Mutations in a nanobody modelled against 4-coumarate-CoA ligase

The target is 4-coumarate-CoA ligase, an enzyme of plant phenylpropanoid metabolism, and the chain used here may be just one domain of it. The site spans strands, loops and helices, mostly toward the chain's C-terminal end.

Target sequence: MVVISHVGAPAELEALLLTHPEIADAAVIPFPDREVGQYPMAYIVRKGGSRLSETGVMEFVAKRVAPYKRIRKVAFVSAIPKNPSGKILRKDLIKLATSKL

Starting nanobody sequence: EVQLLESGGGLVQAGDSLRLSCAASGRTYSVFGIGWFRQAPGKEREFVAAISLIDDSTYYADSVKGRFTISRDNAKNTVYLQMNSLKPEDTAIYYCAALQFADAAAVRRPKEYGYWGQGTQVTVSS

Co-folded model of the target and the binder:
């Protein structure tokens, strides 16, 4: 799918998330939804000692983007899966998030 | 929050096979790997096998290579450990555990696993 506006693209939301002082790394994927088709979901690695909550992440983004770009699902993880060149394994994350175990 | 439930343990004779199951529930979209560990009386918990849920890579302790196979069933949210050619030294409580990243070195370290099952006893008599 070619989208004229990449404003809602995962990279834009990832860059925004990385401006948060308690976020060490982030990956954003489209998560399927019956009503809106899909919405952004974030995998977040917190910096050591952080008490940042899922609600805290969602509120941070909600204050800084249009409603349709709001992150509606957050998962805290220990590391973002990446290939040896450092590129996020986004296709694999989408598959994991949308499949059973 | 992720819950893990092991099953399939029991008492068998040397040379027999068993299949352990690890059923996962809860926030499973945050689980990037499932590992099996075991603990014999008086010993530290040791790595047995792991599978990455990202790319299906599998990892084994040297002591079980060729005898044990880890696999998963996407339809049932379940990971299996097939244990063939069992030996008395395989006797232990077997635990499954969930990992929130996929790193070949980290899969072997119990401290990297955030969620643990309660364990299932495997006893192999000679």
């Amino acid at each position: 799918m070619v989208v004229i506006s990449h404003v809602g693209a995962p990279a834009e939301l990832e860059a925004l998330l990385l401006t948060h002082p308690e976020i060490a790394d982030a990956a954003v994927i489209p998560f399927p939804d019956r009503e809106v088709g899909q919405y952004p979901m974030a995998y977040i690695v917190r910096k050591g000692g952080s008490r940042l909550s899922e609600t805290g992440v969602m509120e941070f983004v909600a204050k800084r983007v249009a409603p349709y770009k709001r992150i509606r699902k957050v998962a805290f993880v220990s590391a973002i899966p990446k290939n040896p060149s450092g590129k996020i394994l986004r296709k694999d994350l989408i598959k994991l998030a949308t499949s059973k175990l | 929050e992720v819950q893990l439930l092991e099953s399939g343990g029991g008492l068998v004779q040397a040379g027999d096979s068993l299949r352990l199951s690890c059923a996962a529930s809860g926030r499973t979209y945050s689980v990037f790997g499932i590992g099996w560990f075991r603990q014999a009386p008086g010993k530290e918990r040791e790595f047995v096998a792991a599978i990455s849920l990202i790319d299906d890579s599998t990892y084994y302790a040297d002591s079980v290579k060729g005898r044990f196979t880890i696999s998963r069933d996407n339809a049932k949210n379940t990971v299996y450990l097939q244990m063939n050619s069992l030996k008395p030294e395989d006797t232990a409580i077997y635990y499954c555990a969930a990992l929130q990243f996929a790193d070949a070195a980290a899969v072997r370290r119990p401290k990297e696993y955030g969620y643990w099952g309660q364990g299932t006893q495997v006893t192999v008599s000679s």

All structures and outcomes here come from computation, and none has been tested experimentally. Residues are numbered sequentially along each chain, not by an antibody scheme. Mutations are always in the binder, and each variant is compared with the current lead, initially the starting design.

In the starting model, Tyr29 and Phe32 of the binder's CDR1 lie against a largely hydrophobic surface, and Arg27 forms a salt bridge with target Glu54. Leu53 of CDR2 and framework residues Ala24 and Asn77 meet target Leu101, while CDR3 runs beside target residues 76 to 79.

The first variant has threonine in place of Gly33 (CDR1) and lysine in place of Ala106 (CDR3), and predicted affinity falls. Neither original residue steadily touches the target, yet the variant cannot be placed with confidence. Contacts do not explain this, though losing glycine might strain the loop.

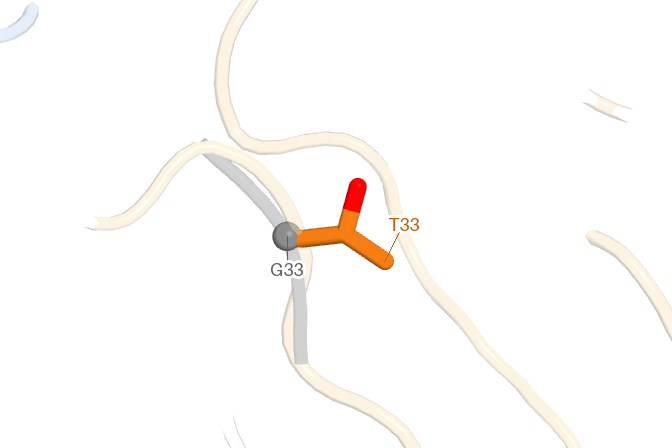
Threonine replacing Gly33, with no target residue near enough to draw; close-ups show old side chains in gray, new ones in orange and target residues in blue. Each close-up shows one of several predicted models, with close polar atoms joined by dashes; a bond that most other predictions lack is treated as absent in the text.

Serine in place of Gln100 with proline in place of Ala104, both in CDR3, is predicted to boost binding. Glutamine hydrogen-bonds to the backbone of target Phe76. Serine gives this up, keeps the packing on target Val77 and the main-chain bond with Ser78, and adds hydrogen bonds to Ser78's backbone and side chain. A short hydroxyl seems suited to this loop, although Pro104, which makes no lasting contact, may help by stiffening CDR3. Both mutations enter the current lead.

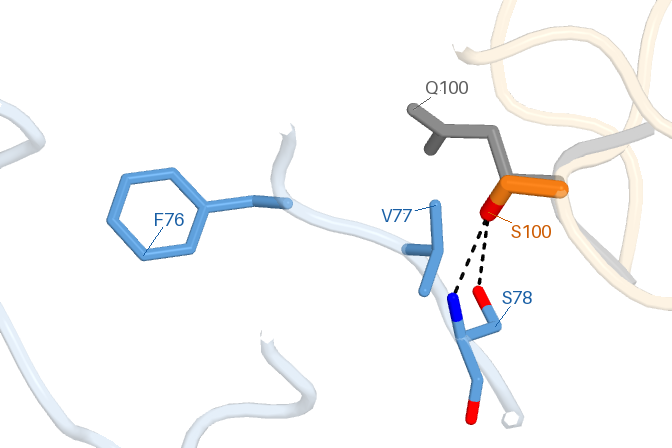
Serine replacing Gln100, beside target Phe76, Val77 and Ser78.

With lysine in place of Ser100, predicted binding is weaker. The long side chain reaches the backbone of target Phe76, as glutamine did, but forfeits serine's extra bonds to target Ser78. Since this mutation comes alone, it suggests those close bonds are the more useful ones.

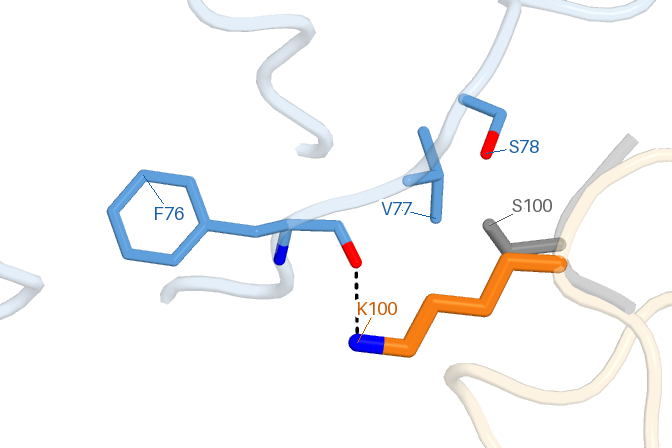
Lysine replacing Ser100, beside target Phe76, Val77 and Ser78.

Arginine in place of Leu53 and isoleucine in place of Ser100 are together predicted to diminish binding greatly. No reliable complex emerges. Arginine puts a charge where leucine lay against target Leu101, and isoleucine has no hydroxyl for target Ser78; either could be responsible.

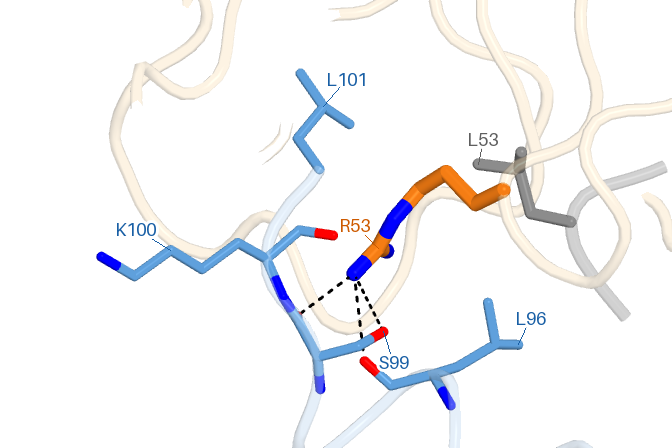
Arginine replacing Leu53, near target Leu96, Ser99, Lys100 and Leu101.

Predicted affinity falls with tyrosine in place of Arg108 in CDR3. Neither side chain holds a contact with the target, and binder Ser100 even gains a main-chain bond with target Ala79, so the contacts leave the decline unexplained.

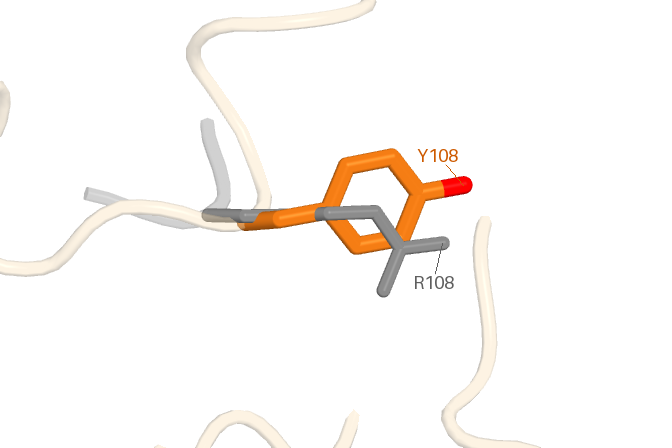
Tyrosine replacing Arg108, with no target residue in drawing range.

For tyrosine in place of Phe32 and phenylalanine in place of Leu53, predicted binding is far weaker. The binding mode becomes uncertain. Phe32 had nestled among target Tyr43, Val77, Pro81, Leu93 and Leu96, where an added hydroxyl may be costly to bury. The larger ring at 53 might also crowd target Leu101.

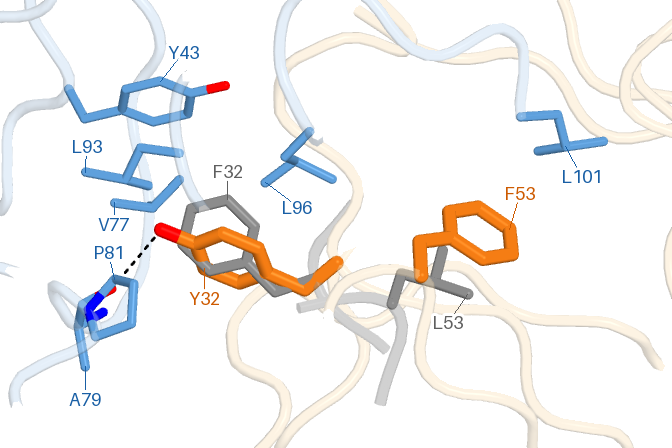
Tyrosine replacing Phe32 and phenylalanine replacing Leu53, with target Tyr43, Val77, Pro81, Leu93, Leu96 and Leu101.

Isoleucine in place of Leu53 and alanine in place of Ser100 make predicted affinity fall sharply. Though both are modest changes, the model finds no convincing arrangement. Alanine removes the hydroxyl facing target Ser78, and isoleucine shifts the branch of the side chain that met target Leu101. Their effects cannot be separated.

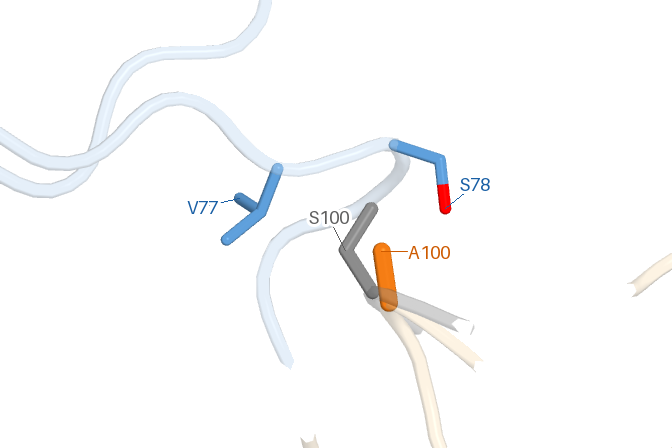
Alanine replacing Ser100, next to target Val77 and Ser78.

Serine in place of Tyr29 plus leucine in place of Phe32 is predicted to diminish binding severely. Tyr29 had rested on target Met41, Lys73, Ala75 and Ala97, with its backbone bonded to Tyr43. Removing both CDR1 rings probably leaves much hydrophobic surface uncovered, and the nanobody has no dependable position.

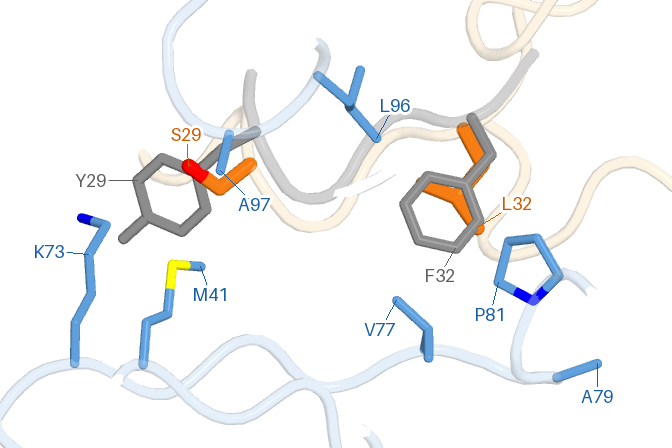
Serine replacing Tyr29 and leucine replacing Phe32, among target Met41, Lys73, Val77, Pro81, Leu96 and Ala97.

With leucine in place of Ile54 (CDR2) and lysine in place of Ala106, predicted affinity rises. Leucine keeps isoleucine's contacts with target Pro81 and Asp92 and also reaches Leu96, plausibly a better hydrophobic fit. Binder Ser100 gains a main-chain bond with target Ala79, while binder Arg27 loses its bond to the target Val74 backbone and binder Phe101 leaves Ala79. Lys106 has no steady contact, and neither mutation can be credited alone. Its tolerance here does point to Thr33 as the likelier problem in the first variant. Both mutations are carried forward.

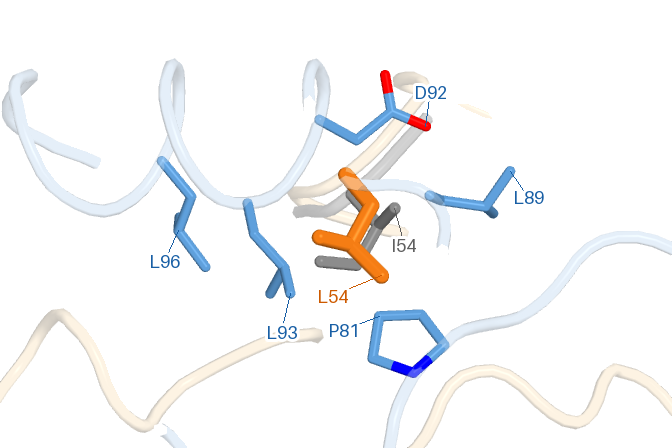
Leucine replacing Ile54, near target Pro81, Leu89, Asp92, Leu93 and Leu96.

Glycine in place of Tyr29 and leucine in place of Ser30 give much weaker predicted binding. The complex is no longer well defined. Glycine strips away the ring lying on target Met41 and Ala75, and leucine adds bulk where serine only grazed target Ala75, Phe76 and Val77.

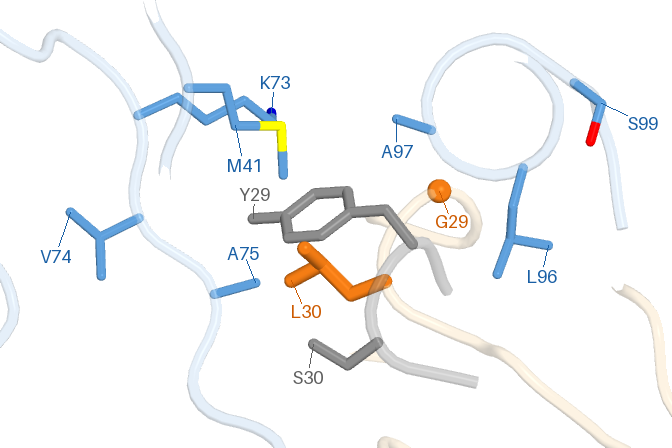
Glycine replacing Tyr29 and leucine replacing Ser30, near target Met41, Lys73, Val74, Ala75, Leu96 and Ala97.

Serine in place of Asp103 in CDR3 is predicted to diminish binding. Neither residue engages the target consistently. The contacts of binder Arg27 with target Val74 and binder Phe101 with target Ala79 return, so restoring them is evidently not enough, and the cause of the loss is unclear.

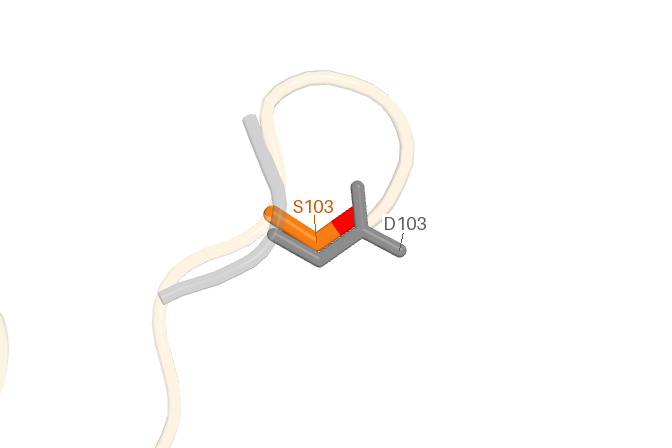
Serine replacing Asp103, with no target residue close enough to show.

Predicted affinity falls steeply with valine in place of Tyr29 and threonine in place of Ser100. The placement is unreliable. Valine is hydrophobic but probably too short to cover tyrosine's patch. Threonine keeps a hydroxyl, though its methyl group could crowd the target loop at Ser78.

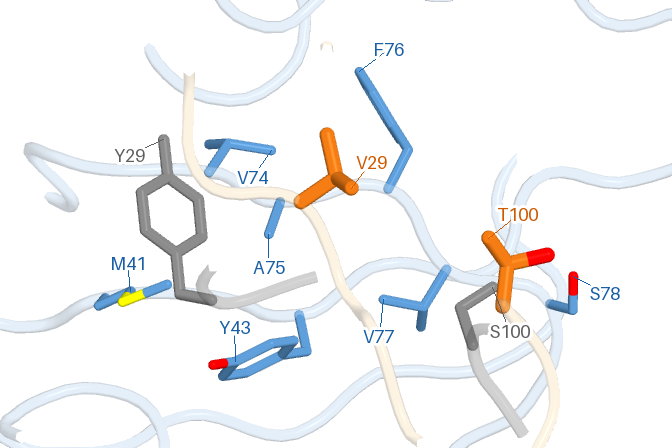
Valine replacing Tyr29 and threonine replacing Ser100, laid onto the earlier design's pose, with target Met41, Tyr43 and Val74 through Ser78.

With glycine in place of Leu99 in CDR3, predicted binding is stronger. Neither residue makes a persistent contact, and packing is actually lost between binder Leu54 and target Asp92 and between binder Phe101 and target Ser78. The contacts do not account for the gain; perhaps glycine lets the backbone beside Ser100 settle more easily. This variant becomes the current lead.

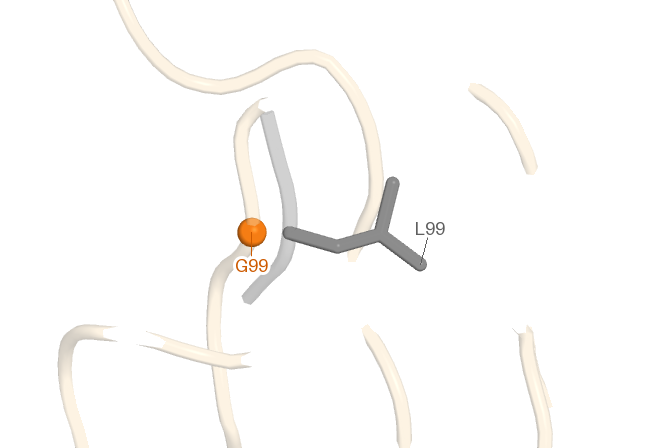
Glycine replacing Leu99, with no target residue near enough to appear.

Leucine in place of both Ser100 and Phe101 is predicted to diminish binding markedly. No trustworthy complex results. Phe101 only brushed target Ser78 and Ala79, so losing serine's side-chain hydrogen bonds is the more plausible cause, though it is not isolated.

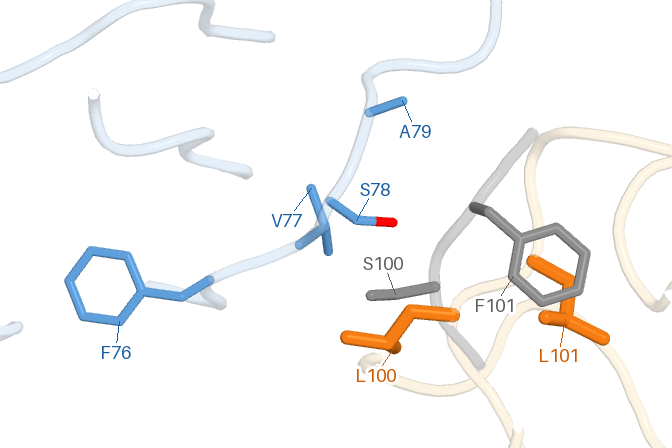
Leucines replacing Ser100 and Phe101, along target Phe76 through Ala79.

Tyrosine in place of Ser100 with serine in place of Phe101 leaves predicted binding far weaker. Tyrosine still lies on target Val77 and bonds to Ser78 through its own backbone, but serine's side-chain bonds and the main-chain link to target Ala79 disappear. Binder Ser101 scarcely meets the target, and binder Ala102 loses its packing on target Pro81. Binder Leu54 picks up target Leu96, but bulk at 100 may be pushing CDR3 out of position.

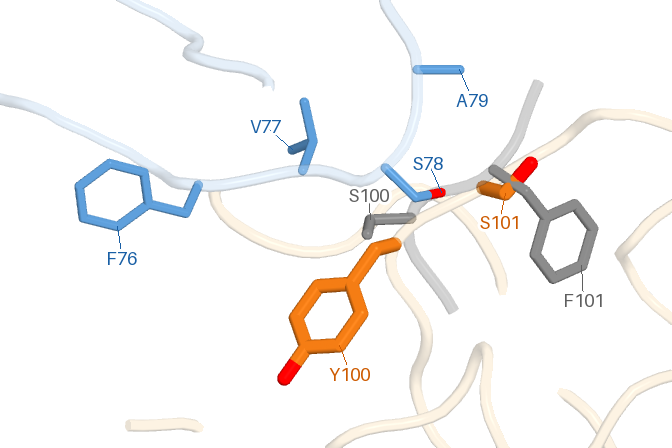
Tyrosine replacing Ser100 and serine replacing Phe101, along target Phe76 through Ala79.

With leucine in place of Ser30 and phenylalanine in place of Leu54, predicted affinity falls a long way. The model cannot settle on a docking position. Both mutations add bulk, one near target Ala75 to Val77 and the other against target Pro81, and either may exceed the room available.

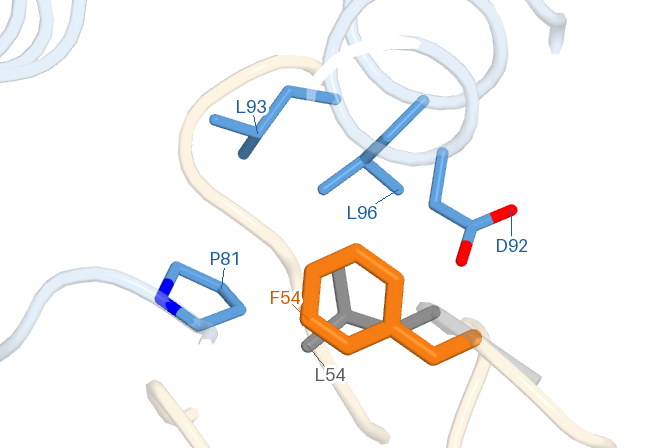
Phenylalanine replacing Leu54, near target Pro81, Asp92, Leu93 and Leu96.

Isoleucine in place of both Ser100 and Ala102 is predicted to diminish binding strongly. The fit becomes indeterminate. The hydroxyl serving target Ser78 is gone, and a branched side chain may be too large where alanine sat against target Pro81.

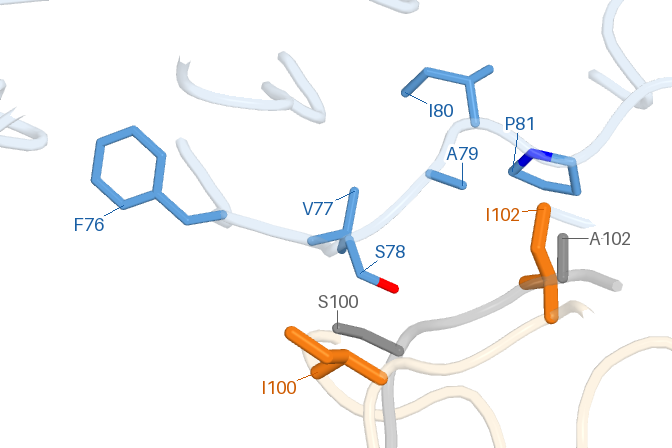
Isoleucines replacing Ser100 and Ala102, along target Phe76 through Pro81.

The best design overall is the glycine 99 variant, which carries Leu54, Gly99, Ser100, Pro104 and Lys106. Its predicted binding is far stronger than that of the starting design, and its interface is modelled with moderate confidence.

Final sequence: EVQLLESGGGLVQAGDSLRLSCAASGRTYSVFGIGWFRQAPGKEREFVAAISLLDDSTYYADSVKGRFTISRDNAKNTVYLQMNSLKPEDTAIYYCAAGSFADPAKVRRPKEYGYWGQGTQVTVSS

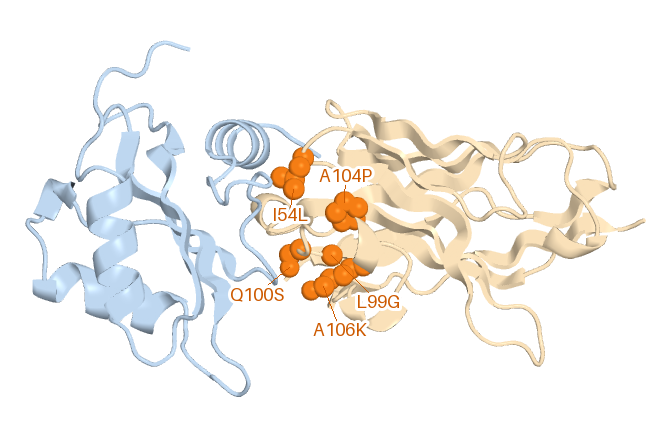
The whole final complex, with the target in pale blue, the binder in pale orange and side chains that differ from the start as orange spheres.

Against this target, the predictions favor a binder with aromatic side chains at 29 and 32: tyrosine over target Met41, Lys73, Ala75 and Ala97, and phenylalanine among target Tyr43, Val77, Pro81, Leu93 and Leu96. They favor serine at 100, hydrogen-bonded to target Ser78 while its backbone pairs with that loop, and glycine just before it. Leucines at 53 and 54 suit target Leu101 and Pro81, and a small Ala102 also meets Pro81. Binder Arg27 keeps its salt bridge to target Glu54, and framework residues Ala24, Asn74 and Asn77 surround target Leu101, though none of these was varied.

The predictions disfavor shrinking Tyr29, altering Phe32 or Leu53, replacing Ser100, and adding bulk at 30, 33, 54 or 102. Apart from lysine at 100, these warnings rest on paired mutations and are tentative for any one position. Asp103 and Arg108 also appear worth keeping, since single mutations there weaken predicted binding even though neither steadily touches the target.